Designing an antibody Fv against a cyanobacterial nucleotidyl transferase domain

The binder covers a surface made of two helical stretches, a short strand and nearby loops, where charged side chains lie among hydrophobic ones. This surface belongs to a polymerase nucleotidyl transferase domain-containing protein from Cyanophyceae. All structures and outcomes here are computed, and none has been confirmed by experiment.

Target sequence: MNINQLIQEKREEIIMIAAKHGASNLRIFGSVARGEADENSDLDLLIDYDSKKRSPWFPLRLIRELETLLGCKVDIVTEQGLKDRIKERVLQEAMRL

Starting Fv: VH: QVQLVQSGAEVKETGESLNISCKVSGNSFDDFLISWVRQMPGNGLEWMGRILLFLSLSNYRPSFQGHVTISADKSTSTAYLQWRSLKASDTAMYYCAREPTDFDGEPSSDGYGDIWGQGTMVTVSS VL: EIVMTQSPLTLPVTPGAPASISCRSSQSLYRYGYFSLLDWYLQKPGQSPQLLIYLASNRASGVPDRFSGSGSGTDFTLKISRVEAEDVGVYYCMQTQLLGDFGQGTRLEIK

The predicted pose of the binder on its target:
Amino acid sequence: MNINQLIQEKREEIIMIAAKHGASNLRIFGSVARGEADENSDLDLLIDYDSKKRSPWFPLRLIRELETLLGCKVDIVTEQGLKDRIKERVLQEAMRL
Amino acid sequence: QVQLVQSGAEVKETGESLNISCKVSGNSFDDFLISWVRQMPGNGLEWMGRILLFLSLSNYRPSFQGHVTISADKSTSTAYLQWRSLKASDTAMYYCAREPTDFDGEPSSDGYGDIWGQGTMVTVSS
Amino acid sequence: EIVMTQSPLTLPVTPGAPASISCRSSQSLYRYGYFSLLDWYLQKPGQSPQLLIYLASNRASGVPDRFSGSGSGTDFTLKISRVEAEDVGVYYCMQTQLLGDFGQGTRLEIK
Repeated sequence: MNINQLIQEKREEIIMIAAKHGASNLRIFGSVARGEADENSDLDLLIDYDSKKRSPWFPLRLIRELETLLGCKVDIVTEQGLKDRIKERVLQEAMRL
Repeated sequence: QVQLVQSGAEVKETGESLNISCKVSGNSFDDFLISWVRQMPGNGLEWMGRILLFLSLSNYRPSFQGHVTISADKSTSTAYLQWRSLKASDTAMYYCAREPTDFDGEPSSDGYGDIWGQGTMVTVSS
Repeated sequence: EIVMTQSPLTLPVTPGAPASISCRSSQSLYRYGYFSLLDWYLQKPGQSPQLLIYLASNRASGVPDRFSGSGSGTDFTLKISRVEAEDVGVYYCMQTQLLGDFGQGTRLEIK
């Protein structure tokens, strides 16, 4: 099963886990969004985040639960966390989950 | 306070089935990742797999895939490690553990840690 | 599977002396820009394991400050500044990426 099929099959679970951790407006970017992903690709997610639920270790718990669900590496960023050099590209390629 | 209480020691024969349990006391059952860890006699620790209790989703170290089943029952706050057919090499101590996490994530708290069950000794004779 | 290699496997220590345990992973454990997904555990005789250090360098709740962790990527060290009798047991490093892998353990003994 390729990563795109897995993400669509698990879409509701991804959203439920994210919401549990205060994350919303999930968007895919990177190789999956560009149609360049293979079986070893990470899932890159851009999120909105409720800072009142933040722990010092955010987003580690969210990532670990998503990785348990998906069986692949997951990276999480917010718009504030994006490097200026790549921010425009990421926002343009991002696809709503 | 959250505690993990495991079922008692088991003496079994090769080919028998077995289900050992790990009961989570306290609130927040759904917030846990529970791992199972094997320790064969005189040997070190082996991570077997985990369950995400929120969705009852398990993943496994490949060497245990198909040999054991990790599951949970939310109504009783209990995680399980199950064998359909025991082997002599399954003789070991088995631990359940809540994976390390920030306990509540509040600004005034620094409670980062894990919680382990007391262990369940399983002896399998051929 | 990530191979975790500890050294030494047995560490006899005079009470009050420092101790150092090495852990090396077969792959980088570096994630998310600056976390290393490496934990340290202690299993005292007859007890369940307990977390000492998480994310390479952070002490878990209740762990004395004589324990410290360092390293990143593939090379990690656990240090005990002054060994006490209660520190006897087996120390394990563990990688915590997608799956888990323990090192083979280091038995700390009082000589």

H: and L: mark the binder's heavy and light chains, each numbered sequentially, and residues without a prefix are the target's. Each variant is built on the template, the best design so far, and compared with it.

What does H:N59S do in CDR-H2, where the asparagine rests against T68?

Result: Predicted affinity is about the same, and the template stays. Serine only grazes T68, while L:Y32 picks up D75. The asparagine's contact probably contributes little.

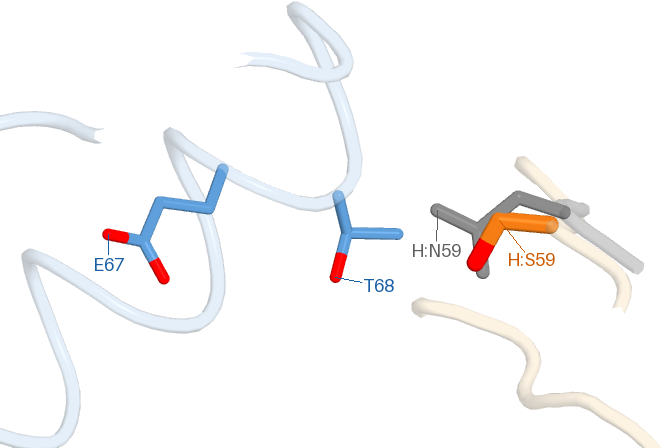
H:N59S beside E67 and T68, with the old side chain gray, the new one orange and target residues blue. Only one of the repeated predictions is pictured each time, with dashes for its possible hydrogen bonds; some don't hold up in repeat predictions, and the text doesn't count them.

What follows from H:L33Y, which replaces a CDR-H1 leucine lying against R64 and T68?

Result: The variant is a poorer predicted binder and is dropped. It has no reliable modelled placement, perhaps because tyrosine is too bulky to sit against this helix.

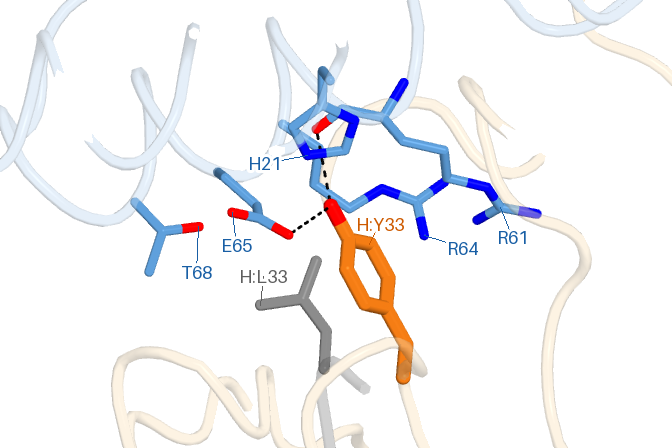
H:L33Y with R61, R64, E65 and T68.

How does H:G105D/L:F35I fare? The CDR-H3 glycine has no lasting target contact, and the CDR-L1 phenylalanine touches W57.

Result: Predicted affinity hardly moves, so neither swap is kept. Neither new side chain holds onto the target, but H:D104 gains a salt bridge to R61, H:L33 meets E65 and L:Y32 meets D75. These may offset the lost ring contact.

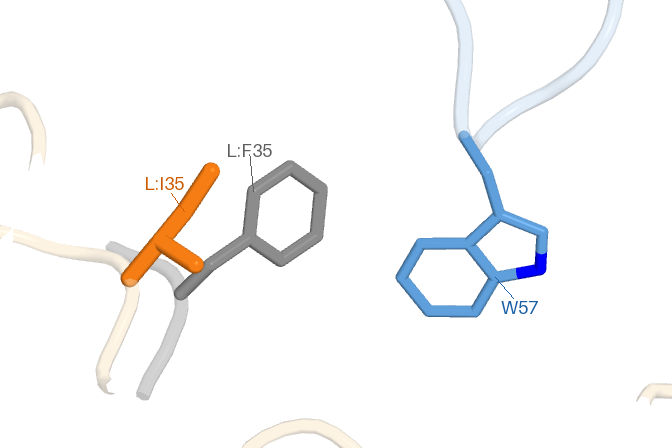
L:F35I and W57.

What about H:L33H/L:R31W? The leucine touches R64 and T68. The CDR-L1 arginine forms salt bridges with E67 and D75, leans on K73 and hydrogen-bonds to the V74 backbone.

Result: Predicted affinity falls steeply, and the pair is discarded. The binding geometry becomes uncertain. Tryptophan cannot replace the arginine's charge pairing, though histidine may also fit badly against the helix.

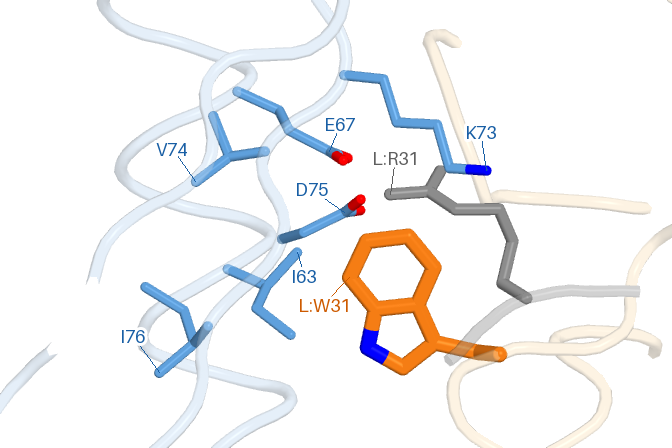
L:R31W among E67, K73, V74 and D75.

What happens with H:F54W/L:L37D? The CDR-H2 phenylalanine covers M16, I17 and K20, while the CDR-L1 leucine just brushes L60 and R64.

Result: Predicted affinity rises, and this becomes the template. Tryptophan covers the same patch and adds a hydrogen bond to E65, and the aspartate forms a salt bridge with R64. Elsewhere, H:D31 pairs with K20 but also nears the like-charged E65. Better polar pairing plausibly explains the gain, which could come from either swap.

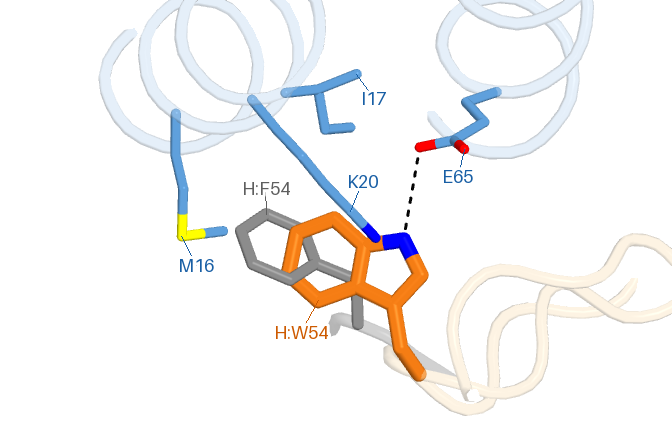
H:F54W with M16, I17, K20 and E65.

What does L:F35W do, given that this phenylalanine has no stable target contact in the current template?

Result: The variant is a better predicted binder and is carried forward. Tryptophan lies against W57, P59 and L60, and L:Y34 gains a hydrogen bond to the I76 backbone, although L:L55 loses L60. The larger ring probably spans a hydrophobic patch that phenylalanine and isoleucine cannot fill.

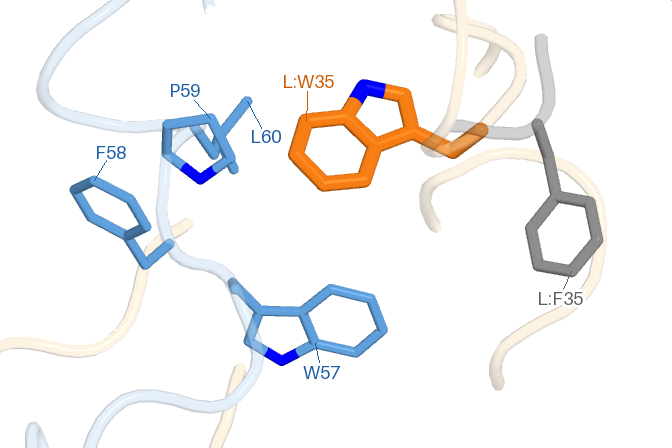
L:F35W with W57, F58, P59 and L60.

How does H:P100K/H:F103W play out in CDR-H3, where the proline skims L60 and the phenylalanine rests on R61?

Result: Predicted affinity decreases sharply, and the template stands. Lysine finds no steady partner, and tryptophan only grazes S55. H:R50 also loses T68, and L:L98 loses its backbone hydrogen bond to E67. Removing a rigid proline, adding positive charge near the target's arginines or enlarging the ring could each shift the fit.

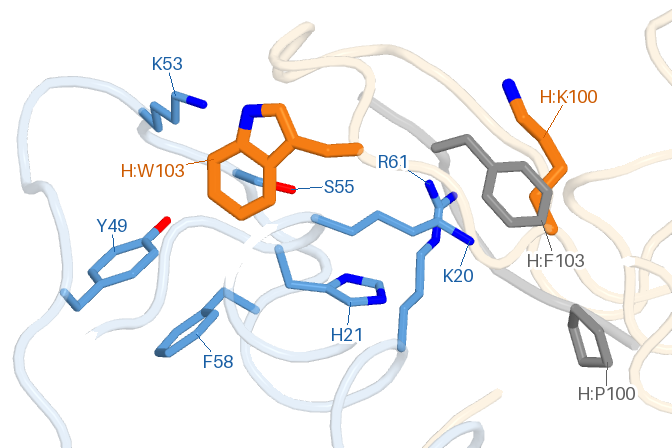
H:P100K/H:F103W with S55, F58 and R61, the old binder overlaid on the new pose.

What comes of L:Y34D, at a CDR-L1 tyrosine that touches P59 and hydrogen-bonds to the I76 backbone?

Result: This is a far poorer predicted binder, with no dependable pose, and it is set aside. Aspartate is probably too short to reach the strand and has no ring to lay against the proline.

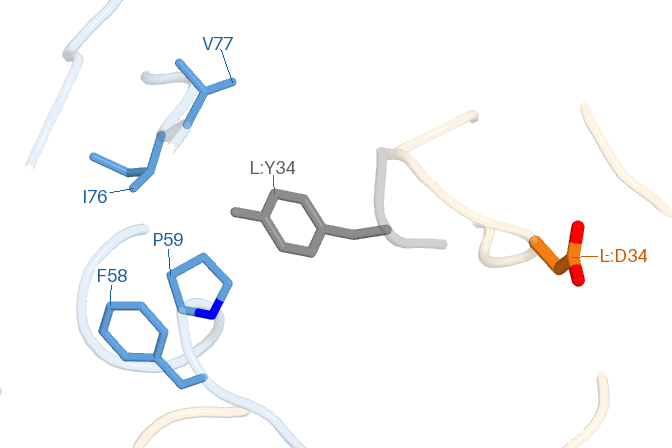
L:Y34D overlaid on the earlier pose, with P59, I76 and V77.

What about H:G105D/H:Y112L in CDR-H3? The glycine still lacks a steady contact, and the tyrosine lies against W57 and L60.

Result: Predicted affinity increases, and both swaps enter the template. Leucine retains only W57, and aspartate has no regular partner, so the contacts do not explain the gain.

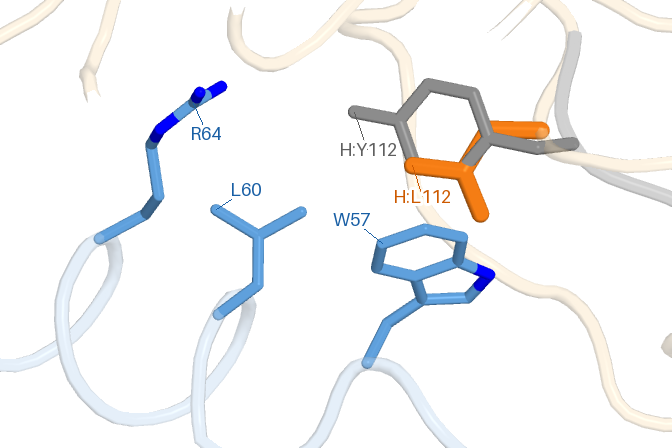
H:Y112L with W57, L60 and R64.

How does H:R50S/H:L55P fare in CDR-H2? The arginine touches T68 and sits near the like-charged R64, and the leucine touches I17.

Result: A large fall in predicted affinity rules the pair out, and its placement is uncertain. Proline may distort the loop, and serine may give up useful packing, outweighing any relief of charge repulsion.

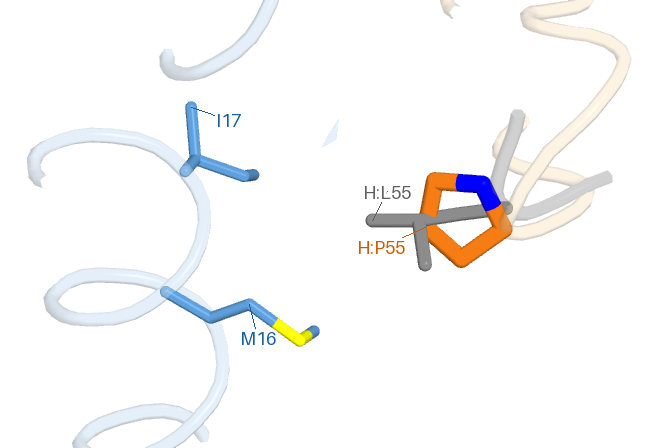
H:L55P overlaid on the earlier pose, with M16 and I17.

And H:R50N/L:Y32V, which changes that arginine beside T68 along with a CDR-L1 tyrosine resting on V77?

Result: Predicted affinity falls a long way, no clear binding mode emerges, and the template is unchanged. Both variants lacking H:R50 fare badly, suggesting that its long side chain matters, but each carries another swap that could be responsible.

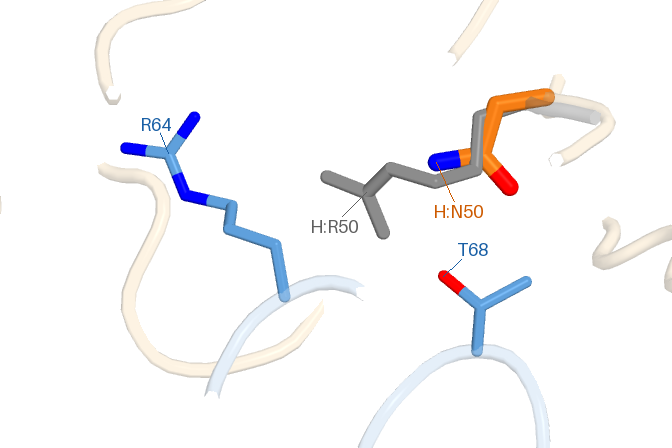
H:R50N overlaid on the earlier pose, with R64 and T68.

What does H:L52Y/L:T96S do? The CDR-H2 leucine sits against E65, and the CDR-L3 threonine hydrogen-bonds to R64.

Result: The variant is a much poorer predicted binder and is not kept. Its contacts cannot be assigned with confidence. Tyrosine may crowd the helix, or the more mobile serine may hold R64 less well.

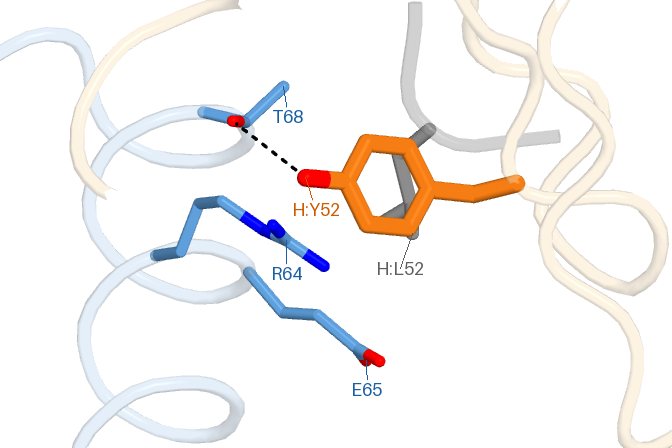
H:L52Y with R64, E65 and T68.

What follows from H:D30I/H:F103L? The CDR-H1 aspartate has no consistent contact, and the phenylalanine now only brushes R61.

Result: Predicted affinity holds roughly level, and the template stays. Neither new residue engages the target, though H:T101 gains a hydrogen bond to R61. Both positions appear peripheral.

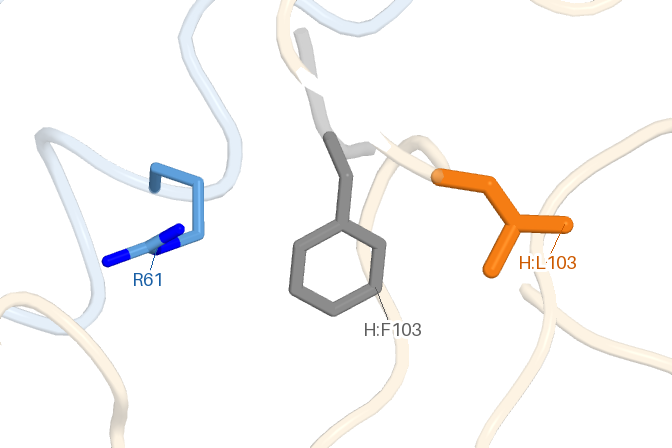
H:F103L and R61.

What happens with H:L57A/L:Y54F, where the CDR-H2 leucine meets L69 and the framework tyrosine meets W57?

Result: Predicted affinity rises, making this the template. Both smaller side chains keep their partners. H:D31 now packs against K20 and H:L33 against E65 and T68, while H:R50 is no longer close to R64. Trimming one or both side chains may let the Fv settle more snugly.

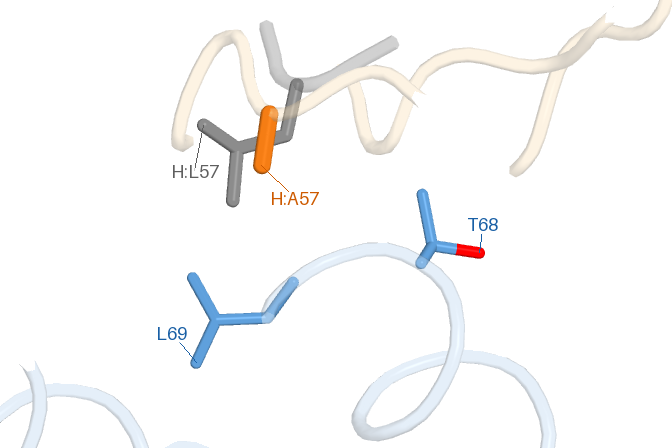
H:L57A with T68 and L69.

How does H:S58T/H:F103D turn out? The CDR-H2 serine skims T68, and the phenylalanine has no persistent contact in this template.

Result: Predicted affinity is essentially unchanged, and neither swap is adopted. Threonine likewise skims T68 and aspartate finds no steady partner, consistent with minor roles for both positions.

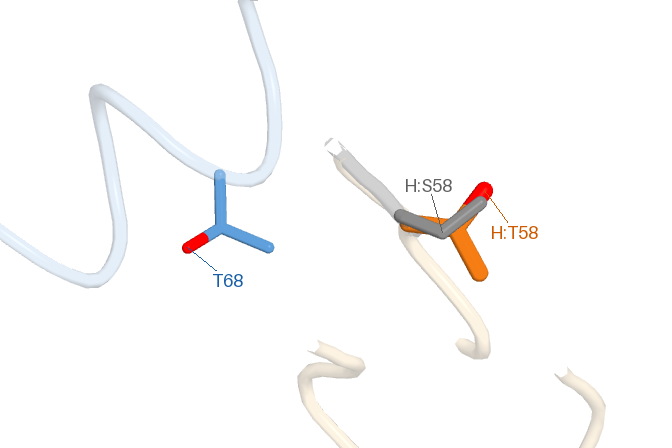
H:S58T and T68.

The best design carries H:F54W/H:L57A/H:G105D/H:Y112L and L:F35W/L:L37D/L:Y54F. It is a far better predicted binder than the starting Fv, and its interface is modelled with confidence.

Final Fv: VH: QVQLVQSGAEVKETGESLNISCKVSGNSFDDFLISWVRQMPGNGLEWMGRILLWLSASNYRPSFQGHVTISADKSTSTAYLQWRSLKASDTAMYYCAREPTDFDDEPSSDGLGDIWGQGTMVTVSS VL: EIVMTQSPLTLPVTPGAPASISCRSSQSLYRYGYWSDLDWYLQKPGQSPQLLIFLASNRASGVPDRFSGSGSGTDFTLKISRVEAEDVGVYYCMQTQLLGDFGQGTRLEIK

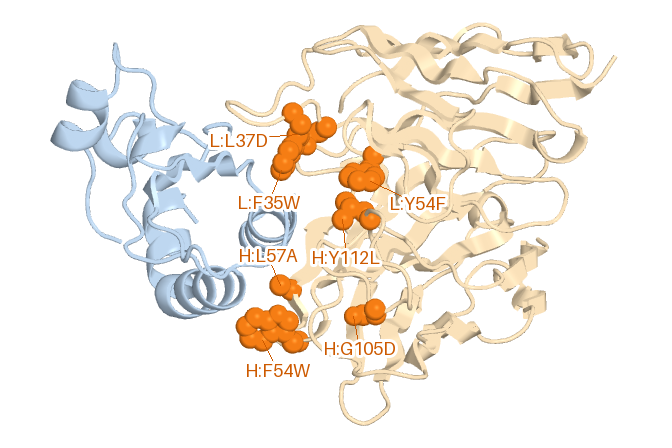
The final complex, with the target pale blue, the binder pale orange and side chains that differ from the start as orange spheres.

What does this target want from a binder? Around W57, P59 and L60, the predictions favor aromatic and hydrophobic side chains. Single swaps give the clearest support to tryptophan at L:35 and tyrosine at L:34, which also bonds to the I76 backbone. L:F54, L:L55 and H:L112 add further cover on W57. At the other hydrophobic patch, H:W54 covers M16 and I17, with H:L55 alongside.

The charged surface is modelled with complementary partners. L:R31 pairs with E67 and D75, H:D31 pairs with K20, and R64 takes a hydrogen bond from L:T96 and salt bridges from H:E99 and L:D39. The earlier L:D37 bridge and H:W54 hydrogen bond are absent from the final model, so neither should be relied on. Against E65, T68 and L69, the favored design has leucines at H:33 and H:52, arginine at H:50 and alanine at H:57.

The predictions argue against tyrosine at H:33 and aspartate at L:34. With less certainty, because the swaps come in pairs, they also discourage replacing L:R31, H:R50 or H:P100, or placing a ring at H:52 or proline at H:55. The swaps tried at H:30, H:58, H:59 and H:103 bring no predicted gain.